Reading a nanobody's fit against ribosomal protein bS6

The target was bS6, a protein of the small subunit of the bacterial ribosome, and the binder was a nanobody of 118 residues. Everything here, the structures as well as the gains and losses in binding, was computed by a model; none of it was observed in an experiment.

Target sequence: MKYYEIVLMIHPDKSDKVKVFISNYNRFIVEKKGKVHRTEDWGRRQLAYPIKKLQKAHYILMNIELSSNYIHEVRKKIQFDNFIIRHLIMCTTKNNITPSIMMNAVKEQQQEKRLSPVTNRSLVS

Starting binder: QVKLEESGGGLVQAGGSLRLSCAASGRTGIIYYMGWFRQTPGKERELVAAIRWRGGDTHYADSVKGRFTISRDNAKSTVYLQMNSLKPEDTAVYYCAALILMSEYLYWGPGTQVTVSS

Predicted starting complex, target first:
């Protein structure tokens, strides 16, 4: 069992569907013998830069516990969801996710390449 | 672009206190985490303290637990590091760092020198 933090950016026109959306993902994770430890609805937020002409997105954060065998299925469900414009999945430690995330960001920037930002989801593992 | 600027560094005697501040400005987007790293010459940057912007969960390096406190003011987009009971081994350049949600990397301040004399 591993711990994951998932951030979802949902098309702002679908904010009214967020509760159903969260319920569906909760059930999917439980069906895979996972646990949903925390869900945060951040609402619609201004984007730092436009994404495909969108100025806002509806943000959801989830902290889950799931076998690493099943995280790919969660990723696939997210990838096929027409409502999700972007996502981030980060593997975290059970005790505290904050240091893992910050230290992973440092490692991914890598000392020799810090002048060129790395565009990817490398913070997720 | 987000811009980070530290203040509050300086010279202090062992046992003393300093308070560092770091303000985020510019087009910040959604701040996900902020924190403080420190670096001495010839060594890699070490995470000192971090705070999850939403919810306020904190983390501290073992070497500073009980002596340092991280906090934030969401309205000012500012993170603070209260450093108490300072030791000569705390001498370093302290860097503010911010992780912006969906960004590729940490944003860094220019750093502020903290020097603790014995």
């Amino acid at each position: 069992m591993k711990y994951y933090e998932i951030v979802l950016m949902i098309h702002p026109d679908k904010s009214d569907k967020v509760k159903v959306f969260i319920s569906n993902y909760n059930r999917f994770i439980v069906e895979k013998k996972g646990k949903v430890h925390r869900t945060e609805d951040w609402g619609r937020r201004q984007l730092a830069y436009p994404i495909k002409k969108l100025q806002k997105a509806h943000y959801i954060l989830m902290n889950i516990e799931l076998s690493s065998n099943y995280i790919h299925e969660v990723r696939k469900k997210i990838q096929f969801d027409n409502f999700i414009i972007r996502h981030l999945i980060m593997c975290t430690t059970k005790n505290n996710i904050t240091p893992s995330i910050m230290m992973n960001a440092v490692k991914e920037q890598q000392q020799e390449k810090r002048l060129s930002p790395v565009t990817n989801r490398s913070l997720v593992s | 672009q987000v811009k980070l600027e530290e203040s509050g560094g300086g010279l202090v005697q062992a046992g003393g206190s300093l308070r560092l501040s770091c303000a985020a400005s510019g087009r910040t987007g959604i701040i996900y985490y902020m924190g403080w790293f420190r670096q001495t010459p010839g060594k890699e940057r070490e995470l000192v303290a971090a705070i999850r912007w939403r919810g306020g969960d904190t983390h501290y390096a073992d070497s500073v637990k009980g002596r340092f406190t991280i906090s934030r003011d969401n309205a000012k987009s500012t993170v603070y590091l209260q450093m108490n009971s300072l030791k000569p081994e705390d001498t370093a350049v302290y860097y503010c760092a911010a992780l912006i949600l969906m960004s590729e990397y940490l944003y860094w301040g220019p750093g502020t020198q903290v020097t603790v004399s014995s």

Residues were numbered straight along each chain, so binder numbers don't follow an antibody scheme. A nanobody usually grips through three loops, CDR1, CDR2 and CDR3. For this starting design the model could not settle on a placement against bS6, so its contacts could not be read. Each variant below was built on the incumbent, the best design up to that point, and compared with it.

1. The first variant carried two replacements in CDR3, L101P and E104R. With no trustworthy starting placement, we couldn't say what L101 or E104 had touched. Change: L101P with E104R. Effect on the binder's predicted hold on the target: tighter. This variant became the incumbent. In its modelled complex, P101 rested against the target's Y59, and R104 formed a salt bridge with the target's E112. An arginine facing an acid is a sensible pairing, and that may have helped, but the two replacements arrived together and could not be separated.

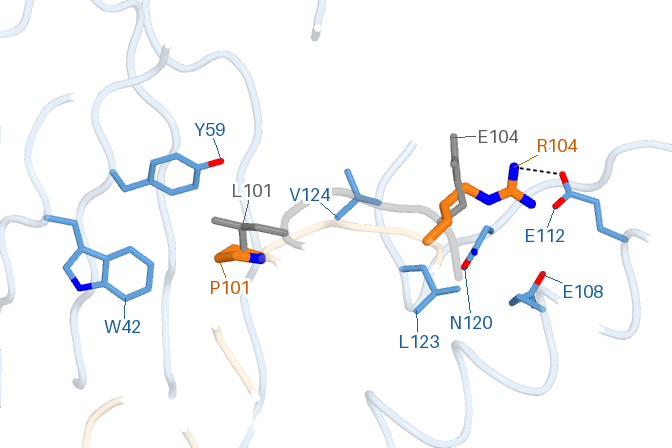
Close-up of L101P and E104R, with the old side chains in gray, the new ones in orange and target residues including Y59 and E112 in blue. Here and below, any dashes link polar atoms that lie close in one sampled model; the discussion ignores those that don't recur across predictions.

2. Next came R27E in CDR1 and R54K in CDR2. The side chain of R27 had hydrogen-bonded to the backbone of the target's L47 and lain against L47 and A48. R54 had sat on the target's W42, with the like charge of R45 nearby. Together, R27E and R54K were expected to weaken binding, so the incumbent stayed. The model gave no reliable placement for either new residue. One plausible reason is that glutamate, shorter than arginine and opposite in charge, could not replace what R27 had been doing.

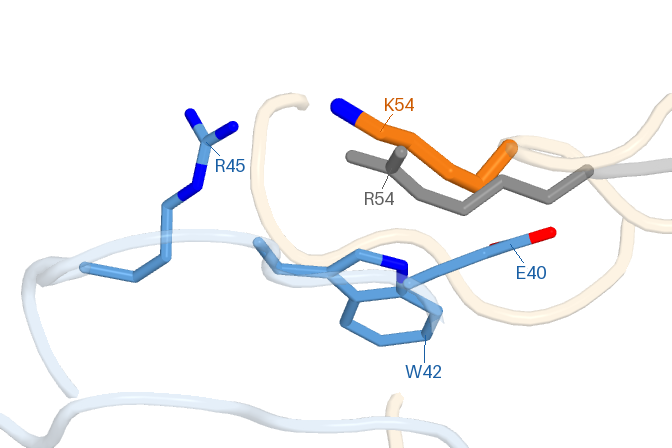
Close-up of R54K, with the target's E40, W42 and R45.

3. This variant paired Y33D in CDR1 with P101A in CDR3. Y33 had nestled against T98, I101 and M102 on a helix of the target, and P101 had rested on the target's Y59. Should Y33D and P101A be adopted, the model predicted, the target would be held more weakly. The incumbent was kept. The new contacts couldn't be read with any confidence. Aspartate is small and charged, probably a poor stand-in for an aromatic ring beside I101 and M102.

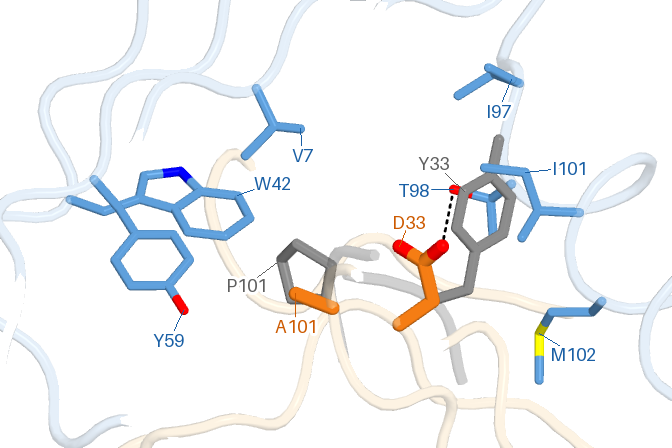
Close-up of Y33D and P101A, with target residues including Y59, T98, I101 and M102.

4. Then R52L in CDR2 and S103I in CDR3. R52 had been close to the target's R38, like charge near like charge, and S103 had no steady partner on the target. The model said that R52L with S103I weakened the interface severely, and the incumbent stood. No dependable placement came back for L52 or I103. The contacts don't explain this one: taking a positive charge away from R38 ought, if anything, to have eased a repulsion.

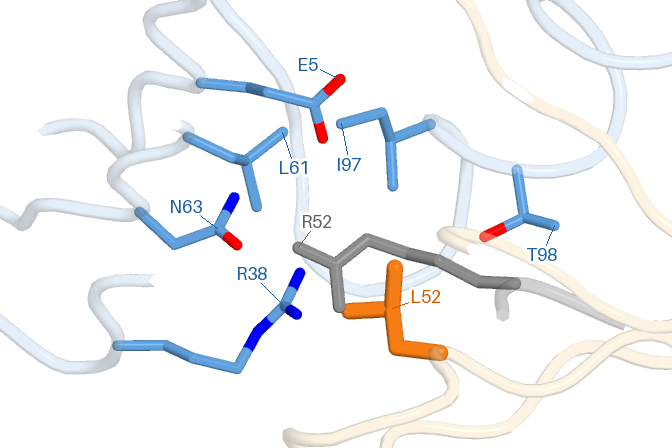
Close-up of R52L, with target residues including E5, R38, L61 and N63.

5. Two CDR3 replacements followed, P101S and R104Y. P101 was the residue resting on the target's Y59, and R104 the one in a salt bridge with the target's E112. Change: P101S with R104Y. Effect on the binder's predicted hold on the target: much looser. The incumbent remained. Neither new residue could be placed with confidence. Tyrosine carries no positive charge, so the salt bridge to E112 could not have survived, which may be part of the story.

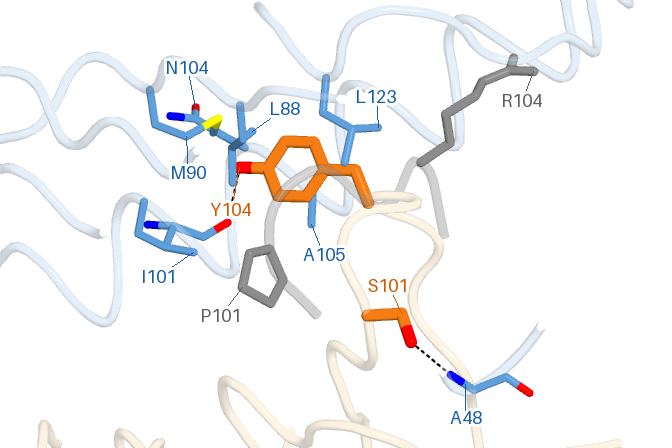
Close-up of P101S and R104Y, with target residues including L88, M90, I101 and A105.

6. Position 104 was varied again, this time as R104Q alongside L99R, also in CDR3. L99 had packed against the target's I101, while R104 still held its salt bridge with the target's E112. L99R and R104Q together were expected to leave binding about as it was, and the incumbent was not replaced. The side chain of R99 hydrogen-bonded to the backbone of the target's I101 and lay along I101 and A105; Q104 leaned on the target's E108. Perhaps the new contacts made up for the lost salt bridge, which would mean that bridge was not indispensable.

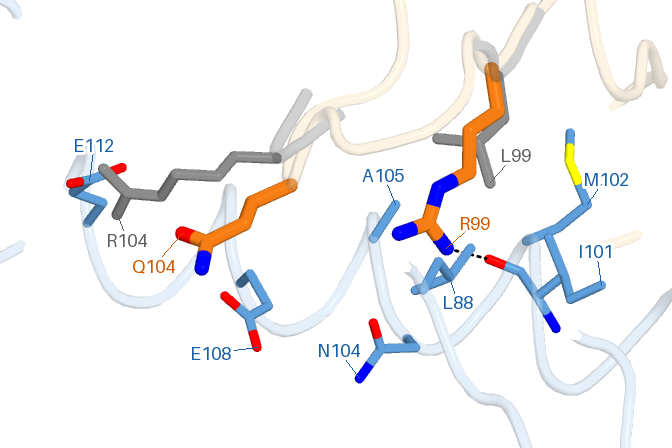
Close-up of L99R and R104Q, with target residues including I101, A105, E108 and E112.

7. The next pair was I30M in CDR1 and R104I in CDR3. I30 had packed against the target's R45 and Y59, and R104 had its salt bridge with the target's E112. Should I30M and R104I be adopted, the target was predicted to be held far more weakly. The incumbent carried on. The new residues had no dependable placement. The contacts don't account for so large a drop: methionine is greasy like isoleucine, and the previous variant had given up the same salt bridge at no net cost.

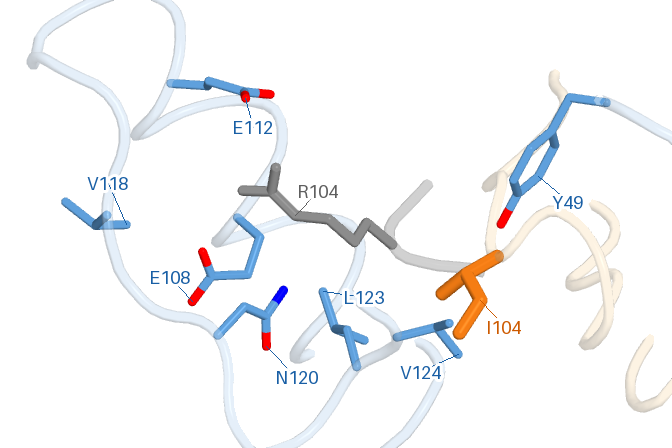
Close-up of R104I, the variant laid onto the earlier design's pose, with target residues including E108, E112 and L123.

8. Here Y33W in CDR1 was combined with R104F in CDR3. Y33 was the tyrosine against T98, I101 and M102 of the target, and R104 again the partner of E112. The model said that Y33W with R104F weakened the interface with the target badly, and the incumbent held its place. It offered no placement worth reading for W33 or F104. Tryptophan is still aromatic but bulkier, so a tight fit beside the target's helix may have been upset; that is only a guess, with R104F changed at the same time.

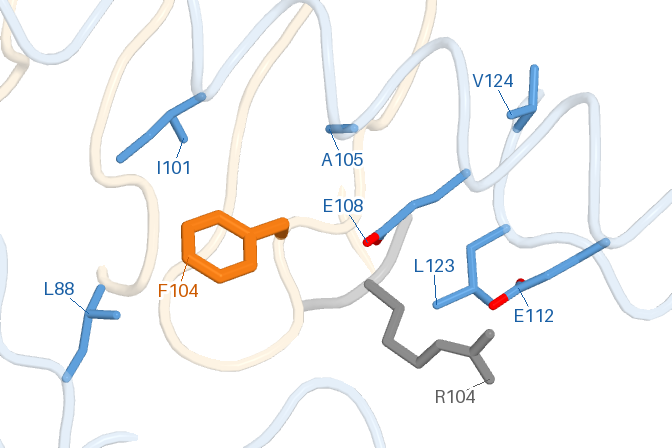
Close-up of R104F, with target residues including L88, I101, E112 and L123.

9. This variant brought R54I in CDR2 and R104L in CDR3. R54 had sat on the target's W42 with R45's like charge close by, and R104 had the salt bridge with E112. Change: R54I with R104L. Effect on the binder's predicted hold on the target: tighter. This became the new incumbent. I54 still covered W42, now without a charge near R45, and L104 packed on the target's L88 and M90. Greasy side chains meeting a greasy patch probably suited both places. Yet R104I had gone badly in other company, so greasiness alone can't be the rule at 104.

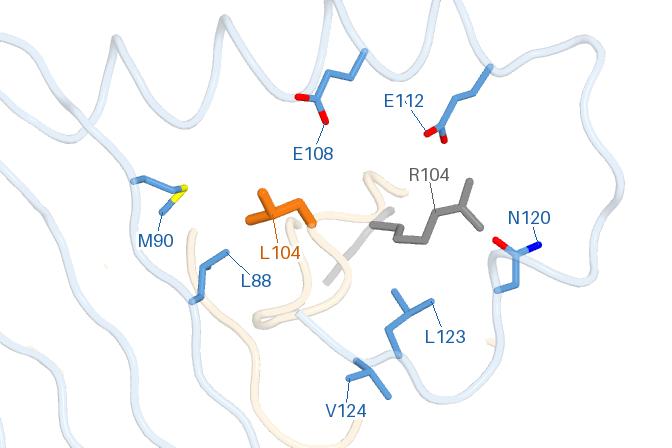
Close-up of R104L, with target residues including L88, M90, E112 and L123.

10. On that new incumbent, I30L in CDR1 was tried with I54D in CDR2. I30 now packed on the target's W42, R45 and Y59, and I54 on W42. I30L and I54D were expected to leave binding much as it was, so the incumbent stayed. L30 kept all three of its predecessor's contacts, and D54 still lay on W42 while adding a salt bridge with R45. Leucine and isoleucine are close in size and greasiness, which fits the even result at 30.

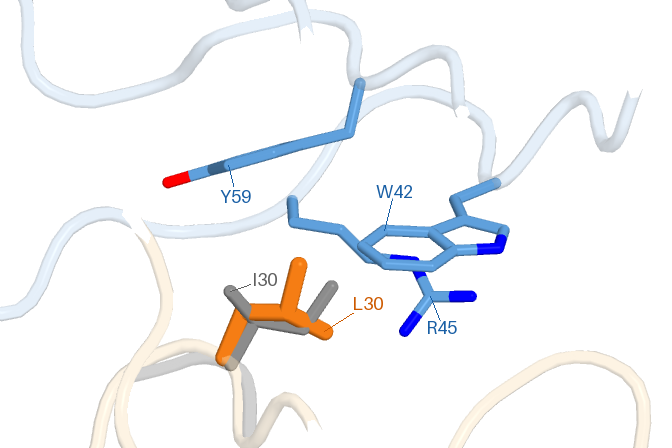
Close-up of I30L, with the target's W42, R45 and Y59.

11. Now G55S in CDR2 with M102F in CDR3. G55 had only grazed the target's E40. M102 was deeply engaged, packing on V7, L8, M9, Y59, R86 and H87 of the target. Should G55S and M102F be adopted, the target was predicted to be held more tightly. The variant became the incumbent. S55 made only glancing contact, with R38 and E40, while F102 kept every one of the methionine's partners and added L88. A broad aromatic ring may simply have covered more of this largely greasy surface, though the serine can't be ruled out as a contributor.

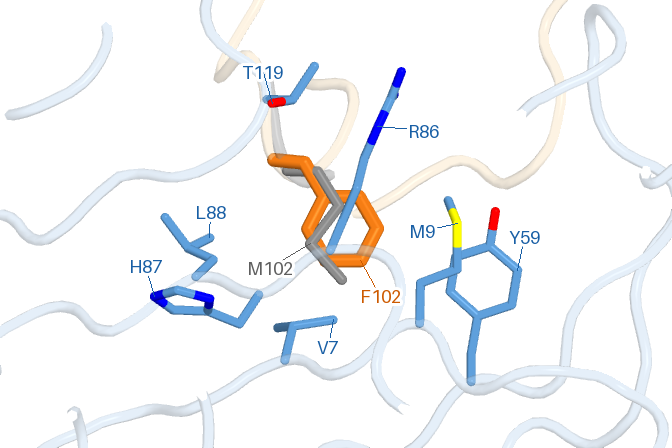
Close-up of M102F, with target residues including V7, M9, Y59 and L88.

12. Two more CDR3 positions were changed, S103M and L106N. S103 had packed on the target's P117. L106 had packed on A105 and V106, and its backbone had hydrogen-bonded to the target's Q109. The model said that S103M with L106N weakened the interface, and the incumbent was retained. M103 found no steady partner. N106 kept the backbone hydrogen bond but lost the packing, as one might expect when a polar side chain replaces a greasy one beside alanine and valine.

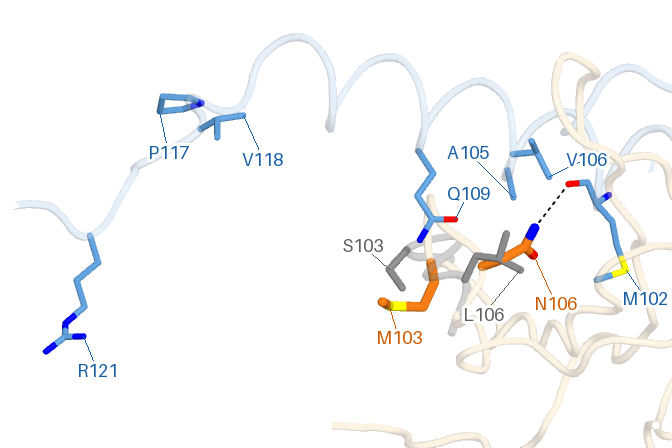
Close-up of S103M and L106N, with target residues including A105, V106, Q109 and P117.

13. Next, F102M and L104E, both in CDR3. F102 had covered V7, L8, M9, Y59, R86, H87 and L88 of the target, and L104 had packed on L88, M90 and L123. Change: F102M with L104E. Effect on the binder's predicted hold on the target: looser. The incumbent stayed. M102 turned up among different neighbours, M9, L47, A48, Y49 and I51, with backbone hydrogen bonds to Y49 and R86, and E104 merely skimmed R86, H87, N120 and R121. A charged glutamate was probably unwelcome where leucine had sat among greasy residues.

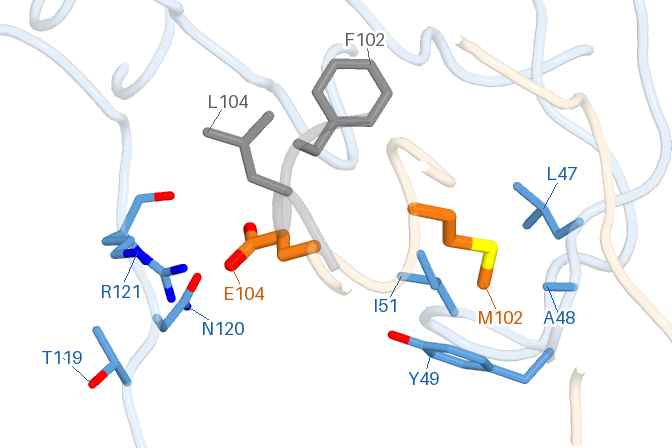
Close-up of F102M and L104E, the old binder laid onto the new pose, with target residues including L47, A48, Y49 and R121.

14. In CDR1, I30S was joined with Y33N. I30 had packed on the target's W42, R45 and Y59. Y33 had hydrogen-bonded to E5 and packed on T98, I101 and M102. I30S and Y33N together were expected to weaken binding greatly, and the incumbent was kept. S30 held on to Y59 alone, and N33 only brushed the helix residues, with its link to E5 gone. Both newcomers were smaller and less greasy, so they probably left this side of the interface thinly covered.

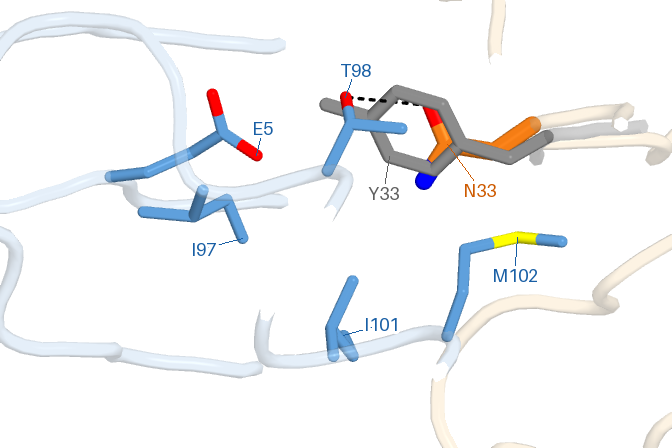
Close-up of Y33N, with target residues including E5, T98, I101 and M102.

15. Finally, Y33A in CDR1 with R52Q in CDR2. Y33 had the contacts just described. R52 now made salt bridges with the target's E5 and E40, packed on L61 and hydrogen-bonded to N63, despite R38's like charge nearby. Should Y33A and R52Q be adopted, the target was predicted to be held far more weakly, so the incumbent stood. No trustworthy placement emerged for the new residues. Alanine has no ring and glutamine no charge, so the packing and the salt bridges probably both suffered.

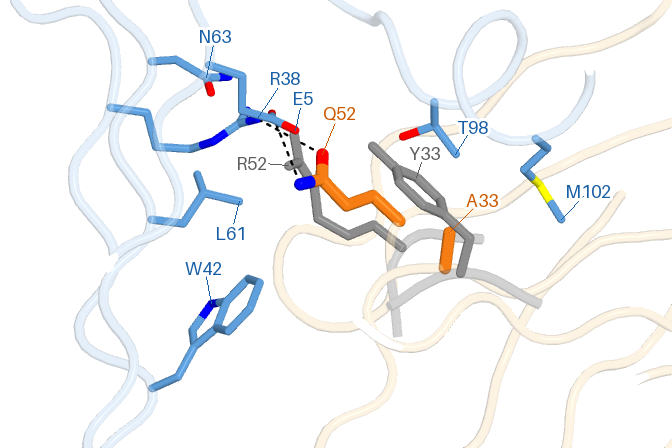
Close-up of Y33A and R52Q, with target residues including E5, R38, T98 and M102.

The incumbent left standing was the variant from paragraph 11, carrying L101P, R54I, G55S, M102F and, at position 104, leucine. It was predicted to bind far better than the starting design, with moderate confidence in its modelled interface.

Final binder: QVKLEESGGGLVQAGGSLRLSCAASGRTGIIYYMGWFRQTPGKERELVAAIRWISGDTHYADSVKGRFTISRDNAKSTVYLQMNSLKPEDTAVYYCAALIPFSLYLYWGPGTQVTVSS

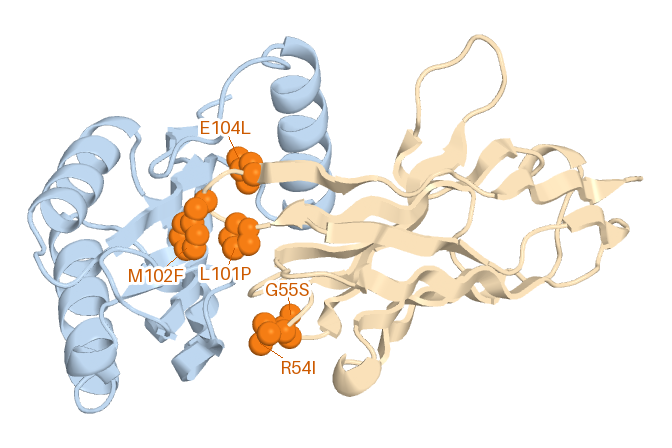
The whole final complex, target in pale blue and binder in pale orange, with the side chains that differ from the start shown as orange spheres.

So what does this target want from a binder? The predictions favored a greasy, partly aromatic surface with a few well-placed charges. In CDR1, Y33 looked hardest to replace: aspartate, tryptophan, asparagine and alanine all appeared in losing variants, though always with a second change. Position 30 seemed to want a greasy side chain. Leucine was tolerated, serine and methionine fared badly in company, and the methionine result remained unexplained.

In CDR2, the predictions favored keeping R52 for its acidic partners E5 and E40, since both uncharged replacements came with large losses. At 54, a side chain that covers W42 without adding positive charge near R45 looked best; isoleucine served, and aspartate came out even.

In CDR3, phenylalanine at 102 and leucine at 104 appeared in the best design, facing the target's greasy strands. Position 104 was particular, though: arginine and glutamine were workable earlier, while isoleucine, phenylalanine, tyrosine and glutamate all sat in losing pairs. A greasy residue at 106 also looked worth keeping beside A105 and V106.

What to avoid, on these predictions, was shrinking or charging Y33, stripping the charge from R52, and putting an acid at 104. Because every variant changed two residues at once, each of these lessons is a lead to test one replacement at a time.